Client: The target is an XRE family transcriptional regulator from Bacilli.

Target sequence: MNKTIGKNITTRRHQLKMTQEQLAELSNLSVNYISKIERGTTPNISAKTLYRLAKGLNVPMENLLKEETTYTTNIGPYQQQLETFLNQYPREEAEQLSKSILKLLKSQLPITKES

Starting nanobody, numbered sequentially along the chain: QVKLEESGGGLVQAGGSLRLSCAASGSLSSNYDMGWFRQAPGKEREFVADISLSDGSTYYADSVKGRFTIYRDNYKNTVYLQMNSLKPEDTAVYYCNAGGPYRGDDYWGQGTQVTVSS

Predicted structure:
Amino acid sequence: MNKTIGKNITTRRHQLKMTQEQLAELSNLSVNYISKIERGTTPNISAKTLYRLAKGLNVPMENLLKEETTYTTNIGPYQQQLETFLNQYPREEAEQLSKSILKLLKSQLPITKES
Amino acid sequence: QVKLEESGGGLVQAGGSLRLSCAASGSLSSNYDMGWFRQAPGKEREFVADISLSDGSTYYADSVKGRFTIYRDNYKNTVYLQMNSLKPEDTAVYYCNAGGPYRGDDYWGQGTQVTVSS
């Protein structure tokens, strides 16, 4: 999560052609701290800090939290919502929930097997 | 206020070594980090290495890992950067930095030139 936030900050800052010094000024944070956040070495980023960065980068705070989707396929909004919901849980719990969902779906929806 | 004074820069041949020093005068919070950034001509300033004043944890840029070592001397309020196996791309002005999270807690030295010749 902290590496995702750092990557999103770096990406947005470069989109704006903004230096770390300029972001530091706009967010009222130190260059040192922004550098740490971008490197993903800050263990806890407060909501206040994230809000300051989002203002400086002129994006909603939620855009800094999003993980980039690497799929080239377009999944629909409900598939996206399901993924987002499951990501709220620790990985082990998310996997258990996913297994239960798959079992239910397989029992209700026949899948055409290729052979 | 805190003042940072760098020393140890200079001209060195590729493969050589230098040790940079940064002495802090004044009171530093134990919640601060101290470290080094560098800026080559025509490039943005980039992070090199830092050390936490609270627990001594160190972090390095990927481009310097295994070649540079940061450490401190608590008695003198001084941080050192040992630079080994220097390359021409390490040529830059090296800036010492100390600070916490907010803009008012961000201190910089004047910089020391490191030039690595082939």

Consultant: All structures and binding outcomes here are computed, and none has been checked by experiment.

Client: What happens with N97V and Y102F, both in the binder's CDR3?

Consultant: This candidate is predicted to bind worse, so the starting design remains the parent. Asn97 hydrogen-bonds to the target's Asn32, and Tyr102 rests against its Leu29 and Arg52. Both replacements remove polar groups, but without a reliable placement for the candidate, neither can be singled out.

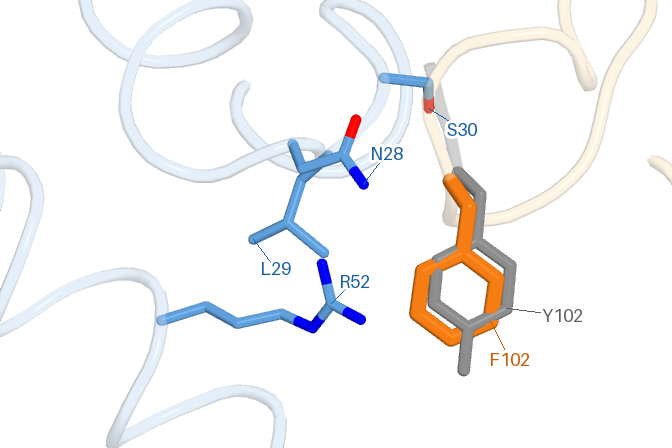
Y102F near the target's Asn28, Leu29, Ser30 and Arg52, with the old side chain gray, the new one orange and target residues blue. Each close-up shows one of several predicted models, with close polar atoms joined by dashes; only those that persist from model to model count as bonds in the text.

Client: And Y59E in CDR2 with Y102E?

Consultant: The pair is expected to enhance affinity, and becomes the parent. Tyr59 lies against the target's Thr41; Glu59 keeps that contact, hydrogen-bonds to it and adds a salt bridge to the target's Arg39. Glu102 trades tyrosine's packing for a salt bridge with Arg52. Matching these positive charges plausibly helps, although the binder's Asp33 loses its packing against the target's Lys36.

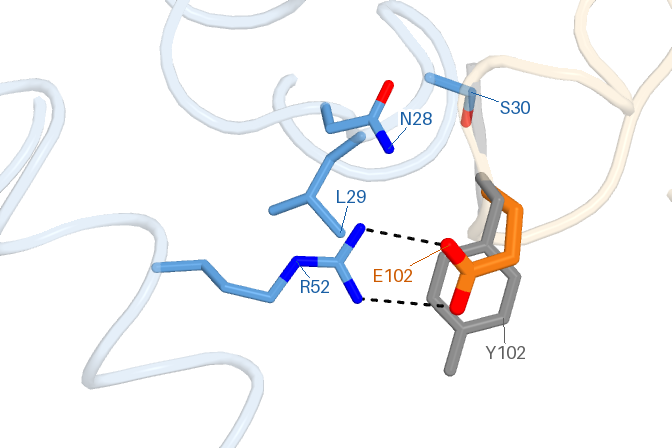
Y102E beside the target's Asn28, Leu29, Ser30 and Arg52.

Client: What about E102M on that parent?

Consultant: The prediction is about level, so Glu102 stays. Methionine gives up the bridge to the target's Arg52 and leans on its Asn28. Either that contact compensates or the bridge contributes little.

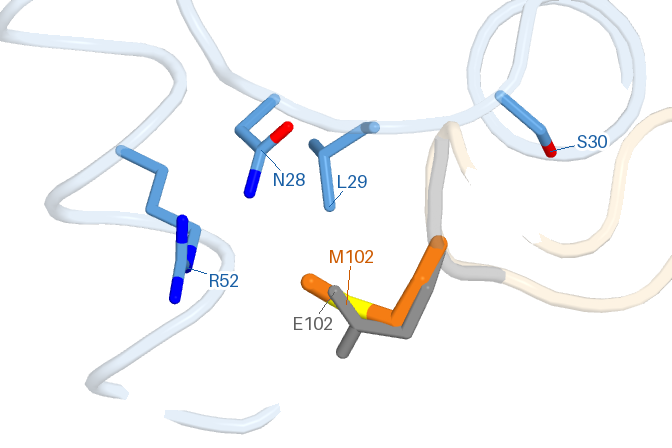
E102M with the target's Asn28, Leu29, Ser30 and Arg52.

Client: How do G99D and D106E fare in CDR3?

Consultant: They are far inferior by the score, and the parent stands. Gly99 only grazes the target's Asn32, while Asp106 touches its Ser30 and hydrogen-bonds to its Val31 backbone. No dependable binding arrangement emerges. A side chain at 99 might crowd the interface, but this pair cannot separate the effects.

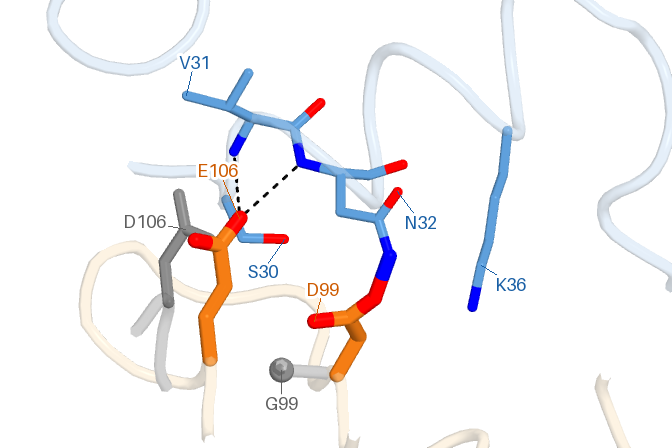
D106E and G99D near the target's Ser30, Val31, Asn32 and Lys36.

Client: Suppose CDR3 takes G99Q, G100S, R103T and D106V.

Consultant: That is predicted to bind far worse and is dropped. In the parent, Gly100's backbone bonds to the target's Ser30, and Arg103 lies along its Glu25, Asn28 and Leu29. Losing the glycines may restrict the loop, and valine cannot reproduce Asp106's hydrogen bond, but the candidate's position is too uncertain to tell.

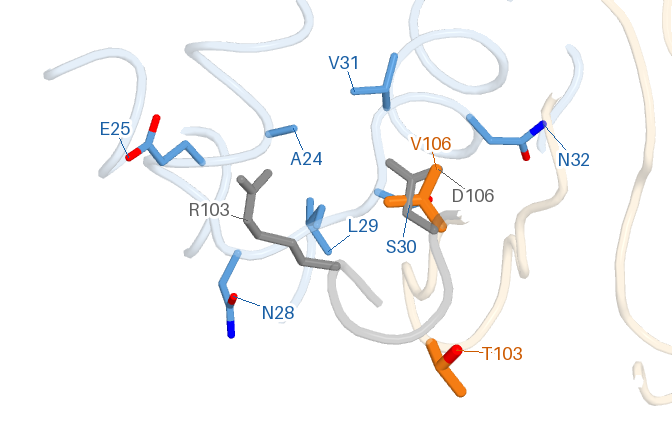
R103T and D106V laid onto the parent's pose, with the target's Ala24, Glu25 and Asn28 through Asn32.

Client: What does D106P do alone?

Consultant: It is expected to hurt greatly, so Asp106 stays. The model finds no convincing placement. Proline lacks the carboxylate that accepts a hydrogen bond from the target's Val31 backbone, and it constrains the loop; either could matter.

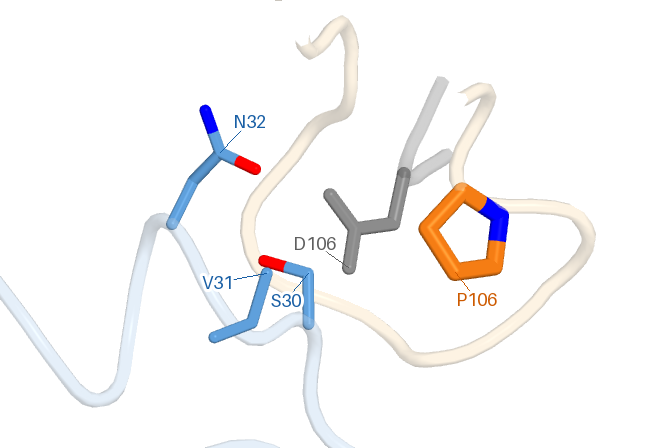
D106P beside the target's Ser30, Val31 and Asn32.

Client: And P101A with D106Y?

Consultant: They come out behind in the prediction and are not kept. Pro101 bonds through its backbone to the target's Ser30 and nestles against its Tyr33. Alanine offers less surface, and tyrosine puts a bulky ring in place of Asp106's acid. With the docking unresolved, both explanations are tentative.

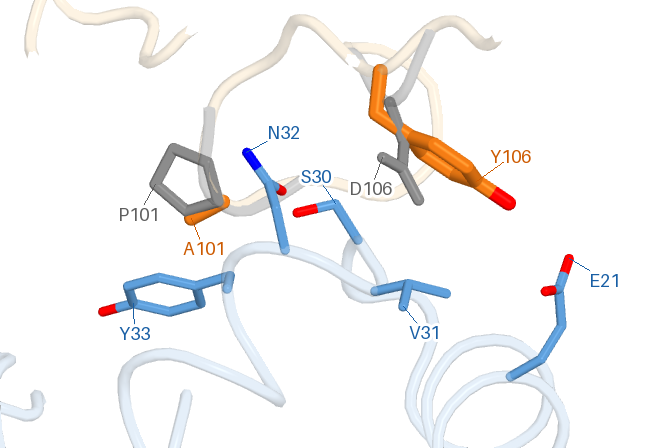
D106Y and P101A among the target's Glu21, Ser30, Val31, Asn32 and Tyr33.

Client: What about D33F in CDR1?

Consultant: It is predicted to bind better and is carried forward. Asp33 forms a salt bridge with the target's Lys36, whereas Phe33 packs against that residue. The binder's Asp50 and Glu59 now bridge to Lys36, so the lysine seems to gain a nonpolar neighbor while still having its charge balanced.

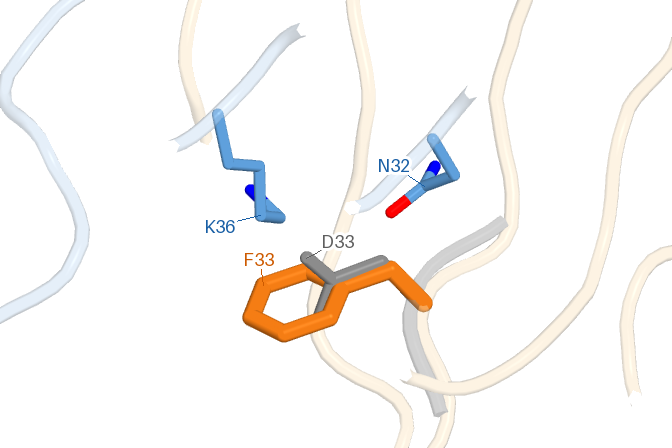
D33F next to the target's Asn32 and Lys36.

Client: How about E59W with N97Y?

Consultant: These are expected to reduce affinity, leaving the parent in place. Trp59 touches the target's Thr41 and Pro43 but forfeits the bridges to Lys36 and Arg39 and the hydrogen bond to Thr41. Tyr97 contacts the target's Asn32 without bonding to it. In the binder's framework, Phe37, Glu44 and Arg45 also lose their respective target partners Ser35, Arg13 and Glu21. Aromatic packing appears a poor exchange here.

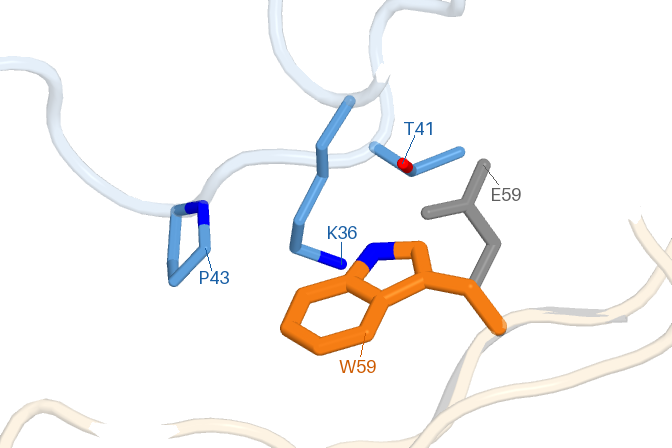
E59W with the target's Lys36, Thr41 and Pro43, the old binder laid onto the new pose.

Client: And D50W in CDR2?

Consultant: It comes out far behind in the prediction and is discarded. Asp50 bridges to the target's Lys36 and Arg39. Tryptophan removes the charge and may simply be too large for this spot, though there is no trustworthy complex to show a clash.

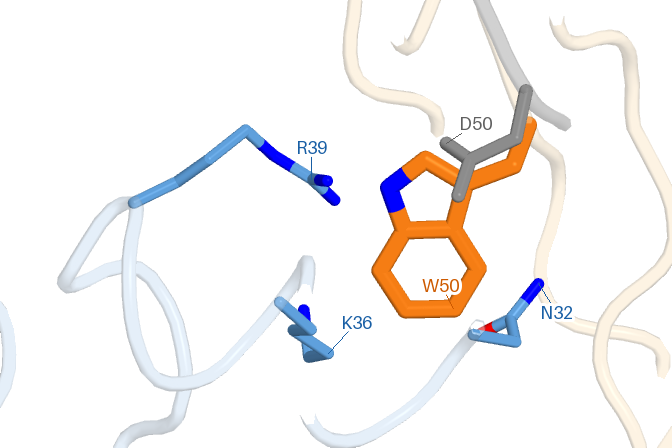
D50W near the target's Asn32, Lys36 and Arg39.

Client: What if CDR3 takes G99L, P101E, R103H and D106N?

Consultant: The set is far inferior by the score, so the parent holds. Pro101, Arg103 and Asp106 line the target from Asn28 to Val31, with Arg103 now bonded backbone to backbone with Asn28. The candidate cannot be placed with confidence. Like the other candidates that replace Gly99 it fares very poorly, but each carries further changes.

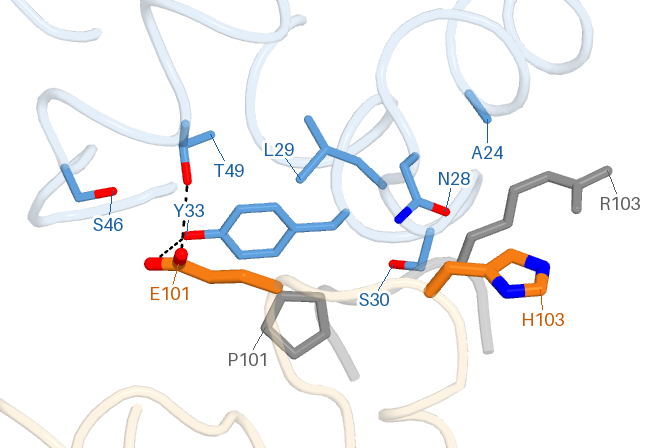
P101E and R103H with the target's Ala24, Asn28, Leu29, Ser30, Tyr33, Ser46 and Thr49.

Client: What about R103P by itself?

Consultant: It is expected to hurt and is not adopted. Pro103 touches the target's Leu29 and Tyr33 but leaves Glu25 and Asn28. Proline has no backbone NH to donate, which may explain the lost bond to Asn28. The binder's Pro101 also loses a bond to Ser30, and Glu59 its bridge to Lys36, although Glu44 picks up the target's Thr19.

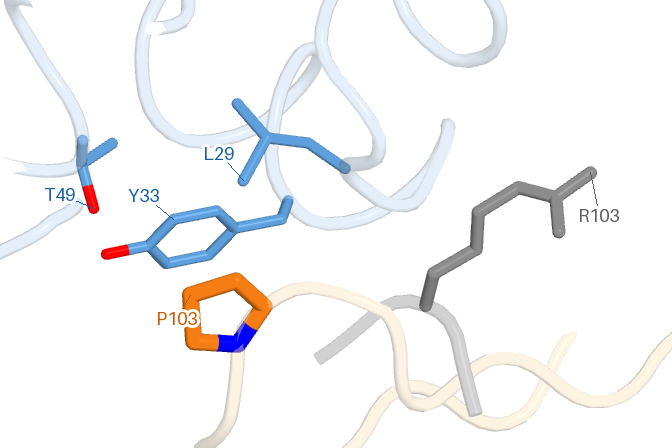
R103P with the target's Leu29, Tyr33 and Thr49, the old binder laid onto the new pose.

Client: And D106E on its own?

Consultant: That is superior by the score and becomes the parent. The longer acid touches the target's Ser30 and Val31 and hydrogen-bonds to the backbone of Asn32 as well as Val31. The binder's Phe37 gains contact with Val31 and Asn32, while Asp50 loses its bridge to Arg39. Extra reach probably helps. This also casts suspicion on G99D in the earlier pairing, though that parent differed.

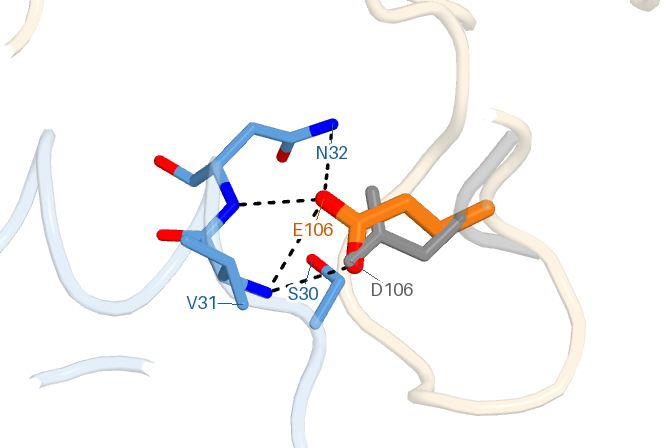
D106E beside the target's Ser30, Val31 and Asn32.

Client: How do E59D and E106I do?

Consultant: They are predicted to bind far worse, so both glutamates stay. Aspartate may be too short to reach the target's Lys36, Arg39 and Thr41 together, and isoleucine's side chain cannot bond to its Val31 and Asn32 backbone. No reliable structure tells us which matters more.

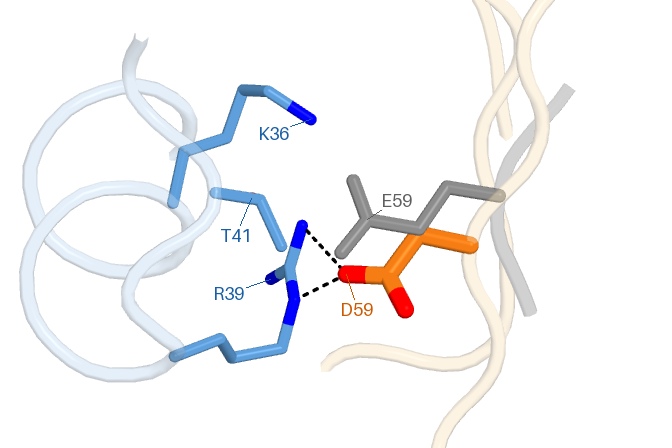
E59D near the target's Lys36, Arg39 and Thr41.

Client: What about F33G with P101I?

Consultant: The pair is expected to reduce affinity and is set aside. Gly33 loses the packing against the target's Lys36, and the binder shifts. Ile101 sits by the target's Lys48 and Arg52, bonding through its backbone to Thr49, instead of meeting Ser30 and Tyr33. Glu59's bridge to Lys36 and Phe37's contact with Asn32 also go. The new contacts apparently fail to compensate.

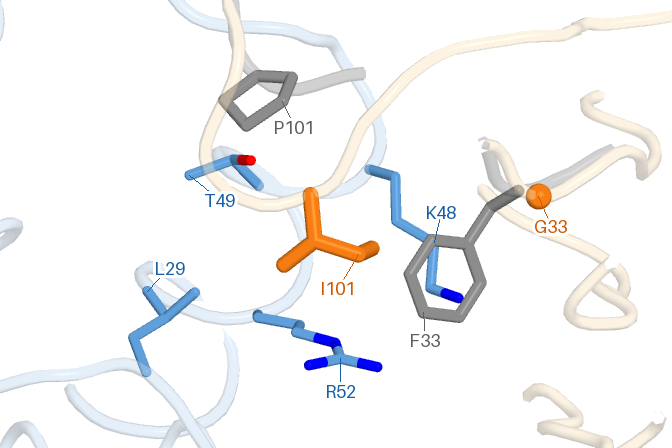
P101I and F33G with the target's Leu29, Lys48, Thr49 and Arg52, the old binder laid onto the new pose.

Client: And N31D, D50G, P101Q and R103L together?

Consultant: This candidate comes out ahead in the prediction and is kept. Gln101 preserves proline's contacts with the target's Ser30 and Tyr33. Leu103 retains arginine's contacts and adds the target's Ala24, a natural partner for a nonpolar side chain. CDR1 position 31 has no lasting target contact before or after, and Gly50 gives up the bridge to Lys36. Phe33 gains a backbone bond to Asn32 as Phe37 loses touch with it. No single change can take the credit, but the acid at 50 looks dispensable, suggesting that tryptophan's problem is bulk.

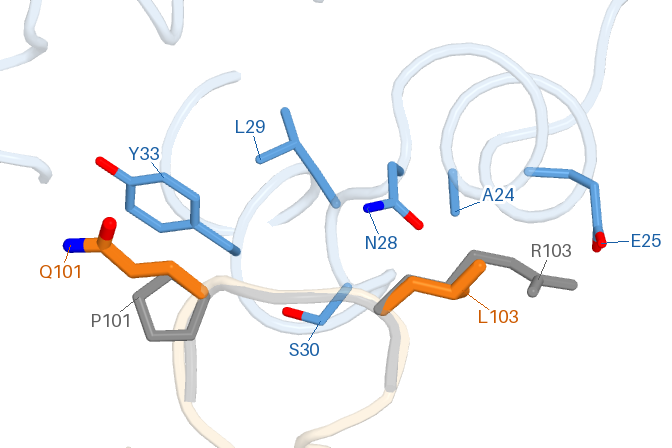
R103L and P101Q with the target's Ala24, Glu25, Asn28, Leu29, Ser30 and Tyr33.

Client: Which design is best overall?

Consultant: That one, which is predicted to bind far better than the start and has a confidently modelled interface. It carries N31D, D33F, D50G, Y59E, P101Q, Y102E, R103L and D106E.

Final sequence: QVKLEESGGGLVQAGGSLRLSCAASGSLSSDYFMGWFRQAPGKEREFVAGISLSDGSTEYADSVKGRFTIYRDNYKNTVYLQMNSLKPEDTAVYYCNAGGQELGDEYWGQGTQVTVSS

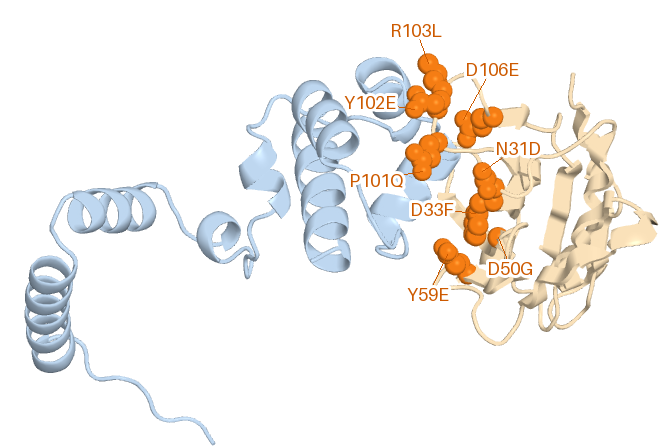
The whole final complex, with the target pale blue, the binder pale orange and side chains that differ from the start as orange spheres.

Client: So what does this target want from a binder?

Consultant: The predictions favor a CDR3 that hydrogen-bonds along the target's Asn28 to Asn32. That means glutamate at binder position 106, asparagine at 97, and backbone bonds from 100, 101 and 103. Proline or glutamine works at 101, arginine or leucine at 103, and glutamate or methionine at 102.

Around the target's Lys36, Arg39 and Thr41, they favor an aromatic ring at binder position 33 and a long acid at 59. The framework completes the interface: Phe37 and Trp108 meet the target's Val31, Phe47 its Arg39, and Glu44 and Arg45 pair with its Arg13 and Glu21.

The predictions argue against tryptophan at 50 and proline at 103 or 106. Replacing Gly99, or putting other non-acidic residues at 106, also looks risky, though that evidence comes only from combined changes.